# Reshaping a minibinder against a Chlorobiales ATP-binding protein

The binder covered a largely helical surface of an ATP-binding protein from Chlorobiales, where exposed leucines lay among acidic and basic side chains. Nothing was assayed: all structures and effects on binding were model predictions.

Target: MSDKIRATLTIQSRTGELERARQFVREAALKFGFPPSEAEKIVLATDEACTNVICHGYNSDPTHKIHIAIETNGKSFAVMIDDEGKSYDLRKHVTPDMKKYFEERHRGGLGIKLIRLLVDEIEYAAHGSHNRLTLTKHLPNSDA

Starting binder: MSEEEREELERLKIRVRTLGKIAEAEVSPEMAERILEEVDEMMEELGDDIEKKFELLDTAVDILAEAIAKREEEKKKRQ

Backbone model:
Amino acid sequence: MSDKIRATLTIQSRTGELERARQFVREAALKFGFPPSEAEKIVLATDEACTNVICHGYNSDPTHKIHIAIETNGKSFAVMIDDEGKSYDLRKHVTPDMKKYFEERHRGGLGIKLIRLLVDEIEYAAHGSHNRLTLTKHLPNSDA
Amino acid sequence: MSEEEREELERLKIRVRTLGKIAEAEVSPEMAERILEEVDEMMEELGDDIEKKFELLDTAVDILAEAIAKREEEKKKRQ
Repeated sequence: MSDKIRATLTIQSRTGELERARQFVREAALKFGFPPSEAEKIVLATDEACTNVICHGYNSDPTHKIHIAIETNGKSFAVMIDDEGKSYDLRKHVTPDMKKYFEERHRGGLGIKLIRLLVDEIEYAAHGSHNRLTLTKHLPNSDA
Repeated sequence: MSEEEREELERLKIRVRTLGKIAEAEVSPEMAERILEEVDEMMEELGDDIEKKFELLDTAVDILAEAIAKREEEKKKRQ
């Protein structure tokens, strides 16, 4: 069963707020009809995206805010993460060097490789001082 | 360890736990439990070795993510 969802949440730019974001996305994903394991993929991808904004966009300054919006259409579930921080298109930050990858992970979030595992589509737009990362996951096909 | 290191370590633990739940449901409960138990044991053994703890957790993420990715590829090939 899939319900149409349009919802928003605003969090402060600090890691203590990430549990709010996780619960917001988890509840919406389950209501939309994702099995629990698929919902957790979207939740983790959202968590990583918000971590990237906190660490790279706002340099861990908690006075800034992150806006999370959820929209659904048919079988698609989209999470939009909006910020006004420094532009950081995670799709362009691929590192094949495992040593450098380890050094960067404890300061930021997951690389694009892991996020691509978790969701079906990733879109990024930066206009002036506004950035939007959109993570899209589709409901699995029903089998007979 | 610093507060920043503690927060980062906690984020890595959440990543491992989440991937473990996914792997338990989609790949193998036995494999997921074994990896999570080994991580818990090694985290305790590493004590104050923060760099090794980060390396352990990052490795666990890679192992679990690869297992999930292989299962996803198998599902797509059947479609």

The 79-residue binder met the target with its first and third helices. Each variant was built on the incumbent, the best design so far, and compared with it. Below, replaced residues belong to the binder and their contact partners to the target.

## Asp58Trp + Val61Tyr

Asp58 lay against Phe102 and formed a salt bridge and backbone hydrogen bond with Arg105; Val61 touched Arg105 and Leu110. If tested, this variant was expected to trail the starting design. No reliable binding mode emerged, perhaps because two large rings crowded the site.

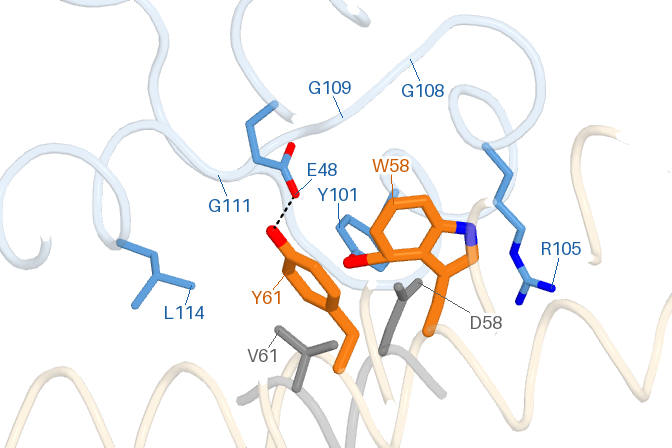
Asp58Trp + Val61Tyr near target Tyr101, Arg105 and Leu114, with old side chains gray, new ones orange and target residues blue. Here and below, any dashes link polar atoms that lie close in one sampled model; the text follows the consensus of the predictions, so the two can differ.

## Ile14Phe + Asp58Asn

Ile14 only grazed Arg22, while Asp58 paired with Arg105. For this pair, predicted binding was much higher, making it the incumbent. Phe14 rested on Arg22, Leu44 and Asp47, and Asn58 kept just the backbone hydrogen bond. The ring probably filled underused space, though neither replacement was tried alone.

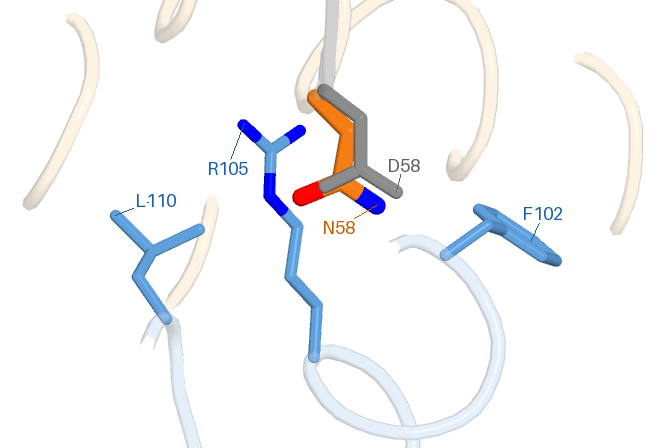
Asp58Asn beside target Phe102, Arg105 and Leu110.

## Glu26Val + Glu51Gln

Glu26 hydrogen-bonded to Ser37 and formed a salt bridge with Lys41; Glu51 had no stable partner. In silico, affinity declined sharply. Neither new residue engaged the target, suggesting that Glu26's polar contacts mattered.

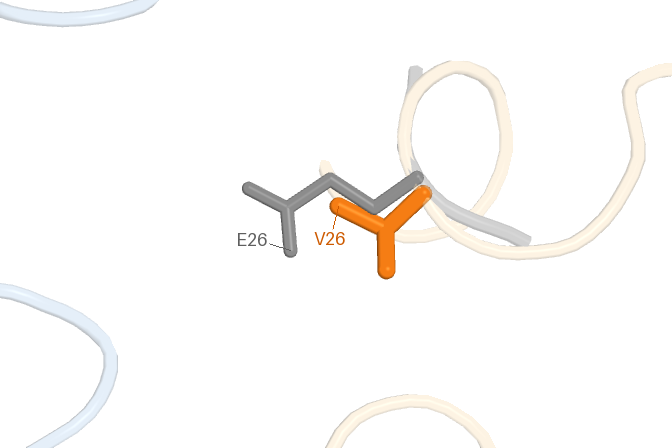
Glu26Val, with the old binder overlaid on the new pose and no target residue near enough to draw.

## Ile22Val + Glu26Gln

Ile22 lay across Glu40 and Lys41, and Glu26 paired with Lys41 despite repulsion from Glu38. Once these replacements were made, the binder was predicted to bind more loosely. Val22 reached only Lys41, while Gln26 hydrogen-bonded to Ser37, Glu38 and Lys41. Those bonds apparently could not offset the lost charge pair and packing.

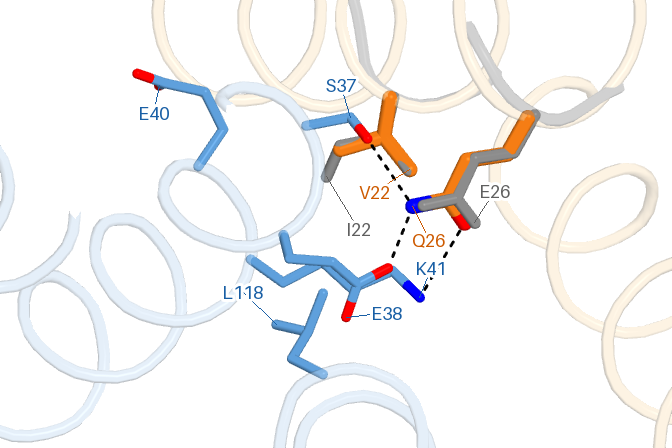
Ile22Val + Glu26Gln near target Ser37, Glu38, Glu40 and Lys41.

## Lys21Glu + Glu51Met + Glu72Arg

Lys21 brushed Glu40, Glu51 had no stable partner, and Glu72 formed a salt bridge with Lys41. The model placed this variant far behind the incumbent. It found no dependable pose, possibly because both charge reversals set like charges together.

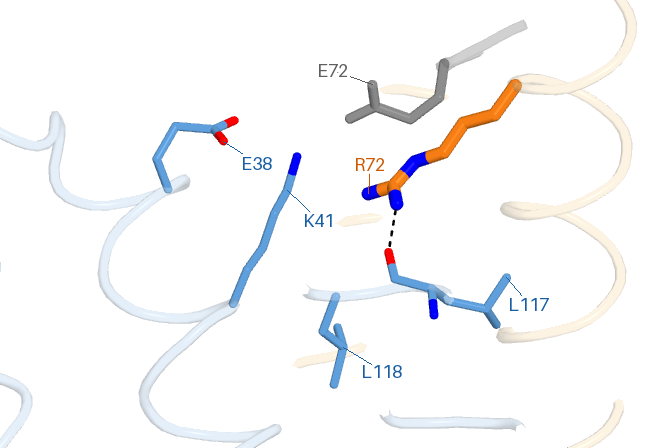
Glu72Arg near target Glu38, Lys41 and Leu117.

## Phe14Tyr + Asp62Ser

Phe14 rested on Arg22, Leu44 and Asp47, and Asp62 paired with Arg105. Here computed binding was much lower. Tyr14 kept the same partners and Ser62 touched Phe102, but binder Thr18 and Ile22 lost Glu40, and binder Glu26 lost its bond to Ser37. The added hydroxyl may have displaced the first helix.

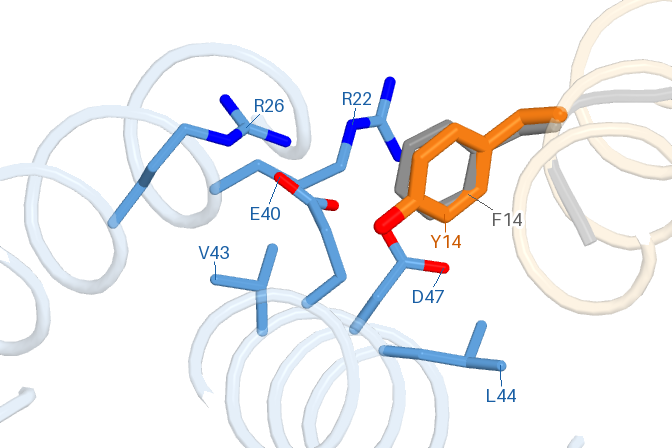
Phe14Tyr among target Arg22, Glu40, Leu44 and Asp47.

## Arg11Ala + Phe14Tyr + Asn58Glu

Arg11 touched Thr51, Phe14 covered its patch around Leu44, and Asn58 bonded to the Arg105 backbone. Modelled affinity fell steeply. Ala11 made only glancing contacts, Tyr14 lost Leu44, and Glu58 engaged Arg105 and His106. Binder Thr18 and Glu26 lost the same contacts as before, again casting suspicion on tyrosine.

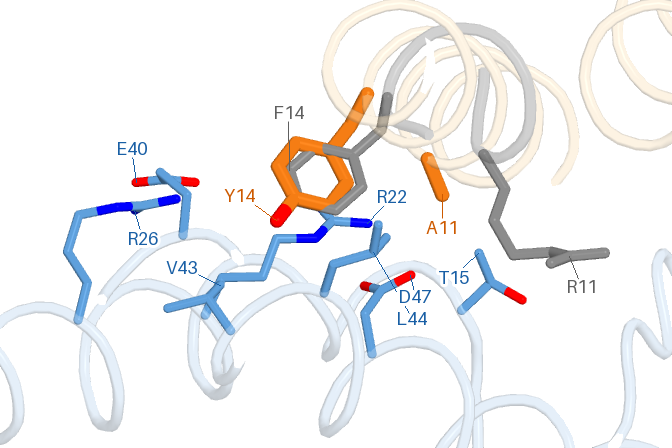
Arg11Ala + Phe14Tyr near target Thr15, Arg22, Leu44 and Asp47.

## Asn58Trp + Ala65Met

Asn58 held the Arg105 backbone, and Ala65 skimmed Leu114 and Leu117. With both replaced, the binder was expected to hold the target more loosely. Trp58 contacted Tyr101, Phe102, Arg105 and Leu110, while Met65 reached Leu110, Lys113 and Leu114. The extra packing perhaps failed to repay the lost hydrogen bond.

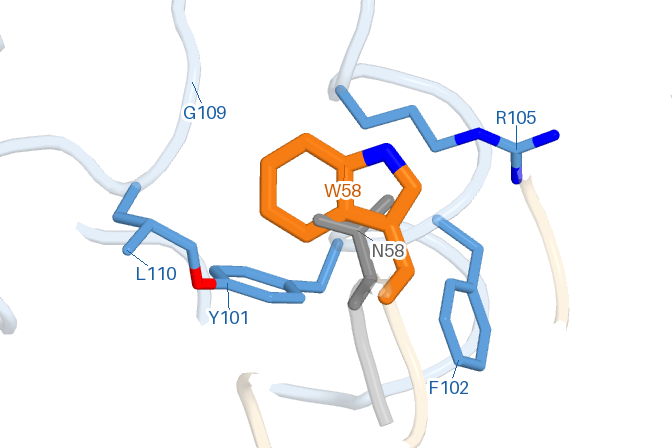
Asn58Trp near target Tyr101, Phe102, Arg105 and Leu110.

## Glu8Ile + Ser28Asn

Glu8 grazed His106, and Ser28 sat in a loop without a target partner. In a test, this variant was expected to come out ahead, so it became the incumbent. Ile8 leaned on Arg107, while Asn28 stayed unengaged. Binder Glu4 gained a salt bridge to Arg107, and binder Arg11 and Arg15 bonded to the backbone of Arg107 and Gly108, respectively. Isoleucine plausibly settled against arginine's hydrocarbon stem, helping its neighbors dock.

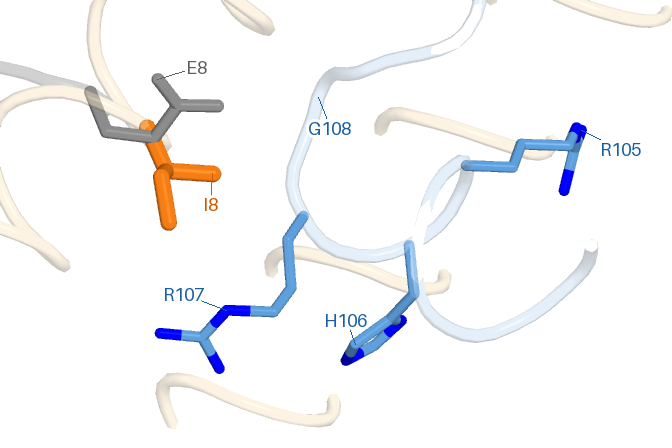
Glu8Ile beside target His106, Arg107 and Gly108.

## Glu7His + Arg11Thr

Glu7 brushed Thr15, while Arg11 touched Thr51 and bonded to the Arg107 backbone. For these replacements, predicted binding was lower. His7 met Thr15 and Cys55, but Thr11 scarcely reached Thr51, probably being too short.

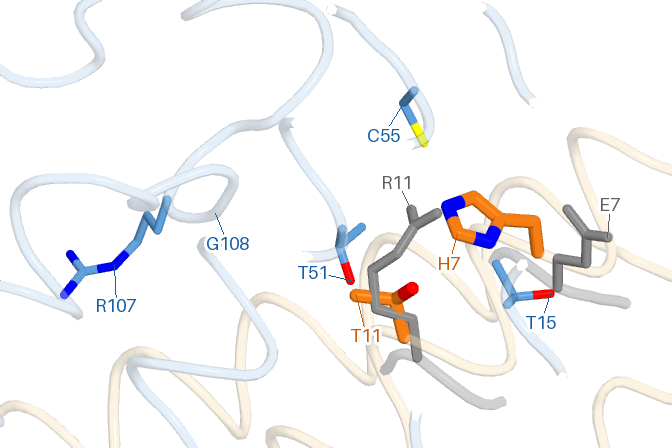
Glu7His + Arg11Thr near target Thr15, Thr51, Cys55 and Arg107.

## Ile8Ala + Glu72Ala

Ile8 leaned on Arg107, and Glu72 paired with Lys41. In silico, affinity dropped far below the incumbent's. Ala8 merely grazed His106, Ala72 had no lasting contact, and binder Glu4 lost Arg107. Support at both ends of the interface seemed to have gone.

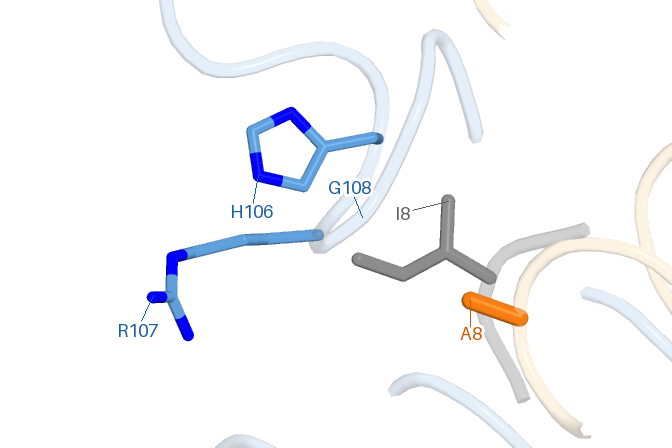
Ile8Ala beside target His106, Arg107 and Gly108.

## Arg11Lys + Val61Thr + Arg78Glu

Arg11 contacted Thr51 and the Arg107 backbone; neither Val61 nor Arg78 had a stable partner at this stage. With all three replaced, the binder was predicted to bind more tightly and became the incumbent. Lys11 kept Thr51 and formed a salt bridge with Glu48, Thr61 met Leu114, and Glu78 remained free. Either the charge pair or the new packing could have helped.

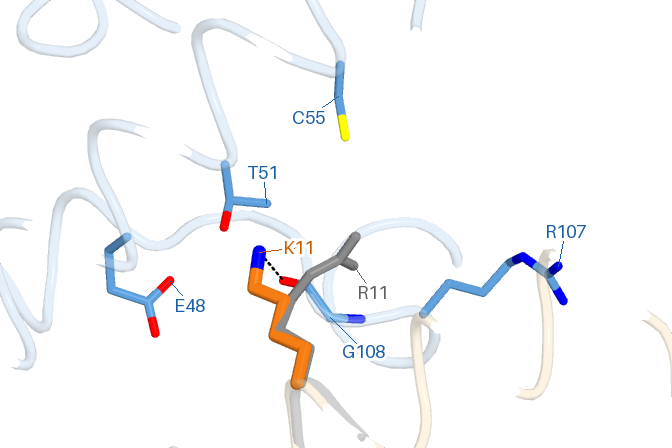
Arg11Lys near target Glu48, Thr51 and Arg107.

## Glu4Ser + Ile22Val

Glu4 paired with Arg107, and Ile22 spanned Glu40 and Lys41. If assayed, this variant was expected to lag far behind. Ser4 lost the salt bridge and Val22 again lost Glu40, so both shortenings were plausible causes.

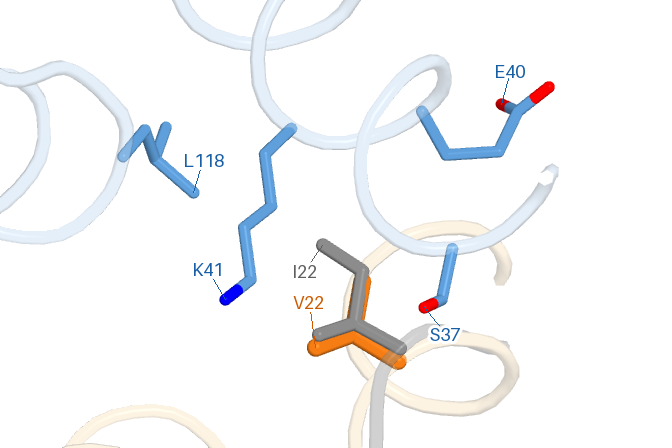
Ile22Val near target Ser37, Glu40 and Lys41.

## Ile22Leu + Phe54Met

Ile22 covered Glu40 and Lys41, while Phe54 lay against His106. Computed binding for this pair was much lower. Leu22 retained only Lys41, and Met54 hardly met His106. Leucine matches isoleucine in size, so shape may have mattered as much as hydrophobicity.

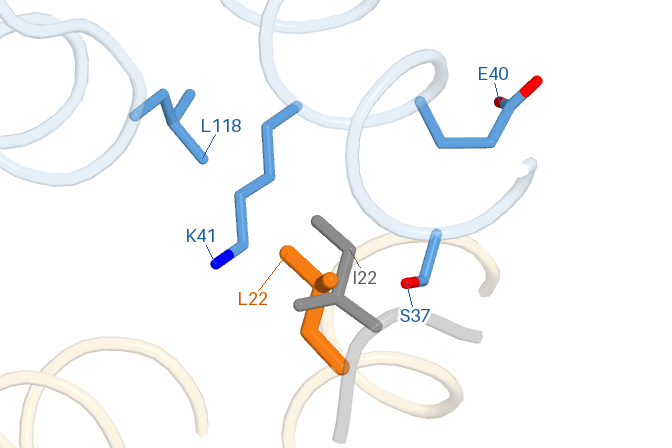
Ile22Leu near target Ser37, Glu40 and Lys41.

## Lys52Arg + Asp62Leu

Lys52 had no stable partner, and Asp62 formed a salt bridge with Arg105. Modelled affinity was about on par with the incumbent's, and the incumbent stayed. Arg52 remained unengaged, Leu62 met Leu110, and binder Glu4 and Ile8 lost Arg107. The new packing, together with a salt bridge from binder Lys11 to Asp47, may have balanced the losses.

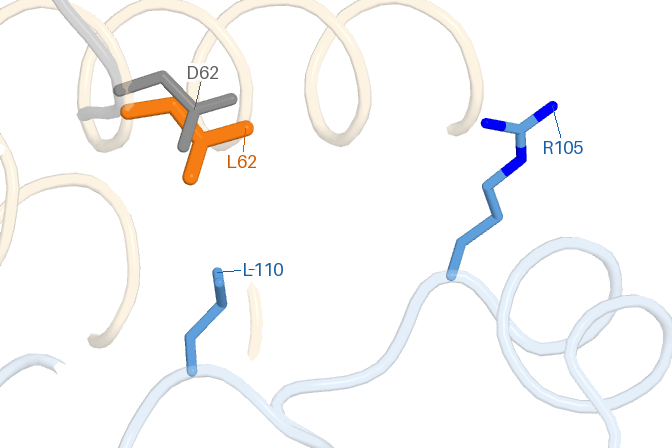
Asp62Leu beside target Arg105 and Leu110.

## Lys11Met + Lys21Trp + Phe54Met

Lys11 paired with Glu48, Lys21 touched Glu40 near the like-charged Arg26, and Phe54 lay against His106. Once these were replaced, predicted binding became far looser. Met11 contacted Thr15, Leu18 and Thr51 but could form no salt bridge, while Trp21 and Met54 found no lasting partner. Any of these losses could have contributed.

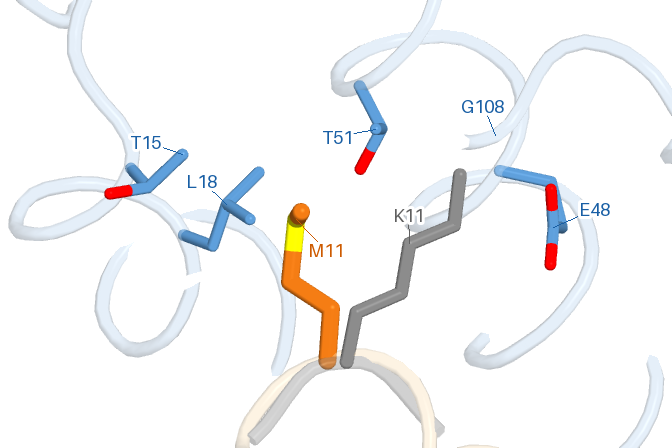
Lys11Met near target Thr15, Leu18, Glu48 and Thr51.

## Arg15Tyr + Phe54Lys

Arg15 paired with Glu48, bonded to the Gly108 backbone and touched Leu114; Phe54 rested on His106. This variant was expected to finish well behind the incumbent in a test. Tyr15 hydrogen-bonded to Glu48 and Gly108 and met Leu44 and Leu110, but lacked the charge. Lys54 left His106, and binder Glu4 and Ile8 lost Arg107, suggesting a weakened grip on that segment.

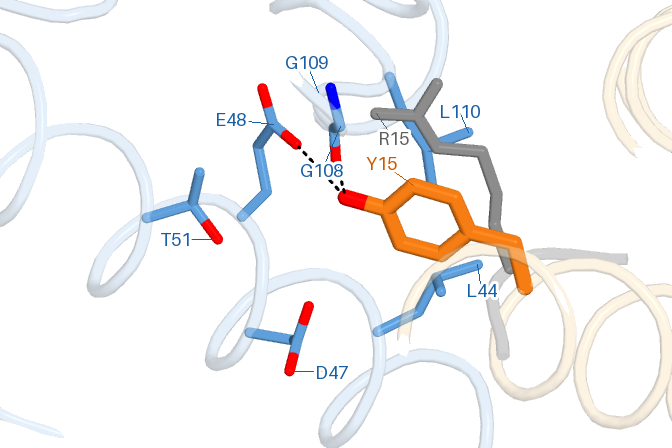
Arg15Tyr among target Leu44, Glu48, Gly108 and Leu110.

## What the predictions favored

The best design carried Glu8Ile + Arg11Lys + Ile14Phe + Ser28Asn + Asp58Asn + Val61Thr + Arg78Glu. Its interface was confidently modelled, and its predicted binding far exceeded the starting design's.

Final binder: MSEEEREILEKLKFRVRTLGKIAEAEVNPEMAERILEEVDEMMEELGDDIEKKFELLNTATDILAEAIAKREEEKKKEQ

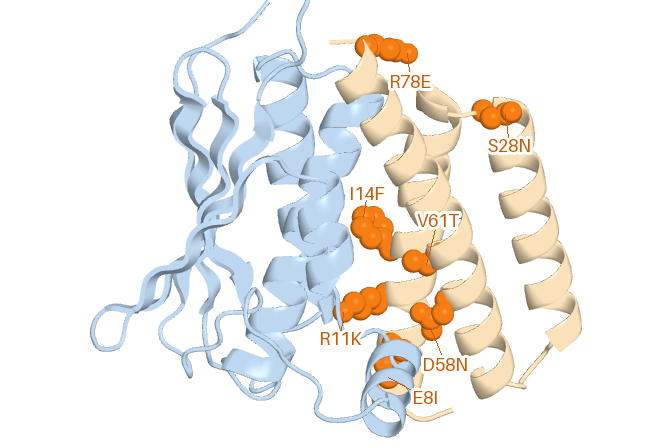
The final complex, with the target pale blue, the binder pale orange and side chains that differ from the start as orange spheres.

Because replacements came in groups, each preference remained an inference. On the first helix, the predictions favored closely fitted hydrophobic side chains: Ile8 on target Arg107, Phe14 beside target Leu44, and Ile22 across target Glu40 and Lys41. On the third, they favored Phe54 against target His106, a small polar Asn58 bonding to the nearby target backbone, and a compact Thr61 on target Leu114.

They also favored complementary charges: long, basic side chains at binder positions 11 and 15 for target Glu48, glutamates at 26 and 72 for target Lys41, and glutamate at 4 for target Arg107. Binder position 62 seemed to accept either aspartate or leucine.

The modelled results argued against tyrosine at binder position 14, valine or leucine at 22, tryptophan at 58, giving up the ring at 54, and removing the charges that faced target Lys41 and Glu48.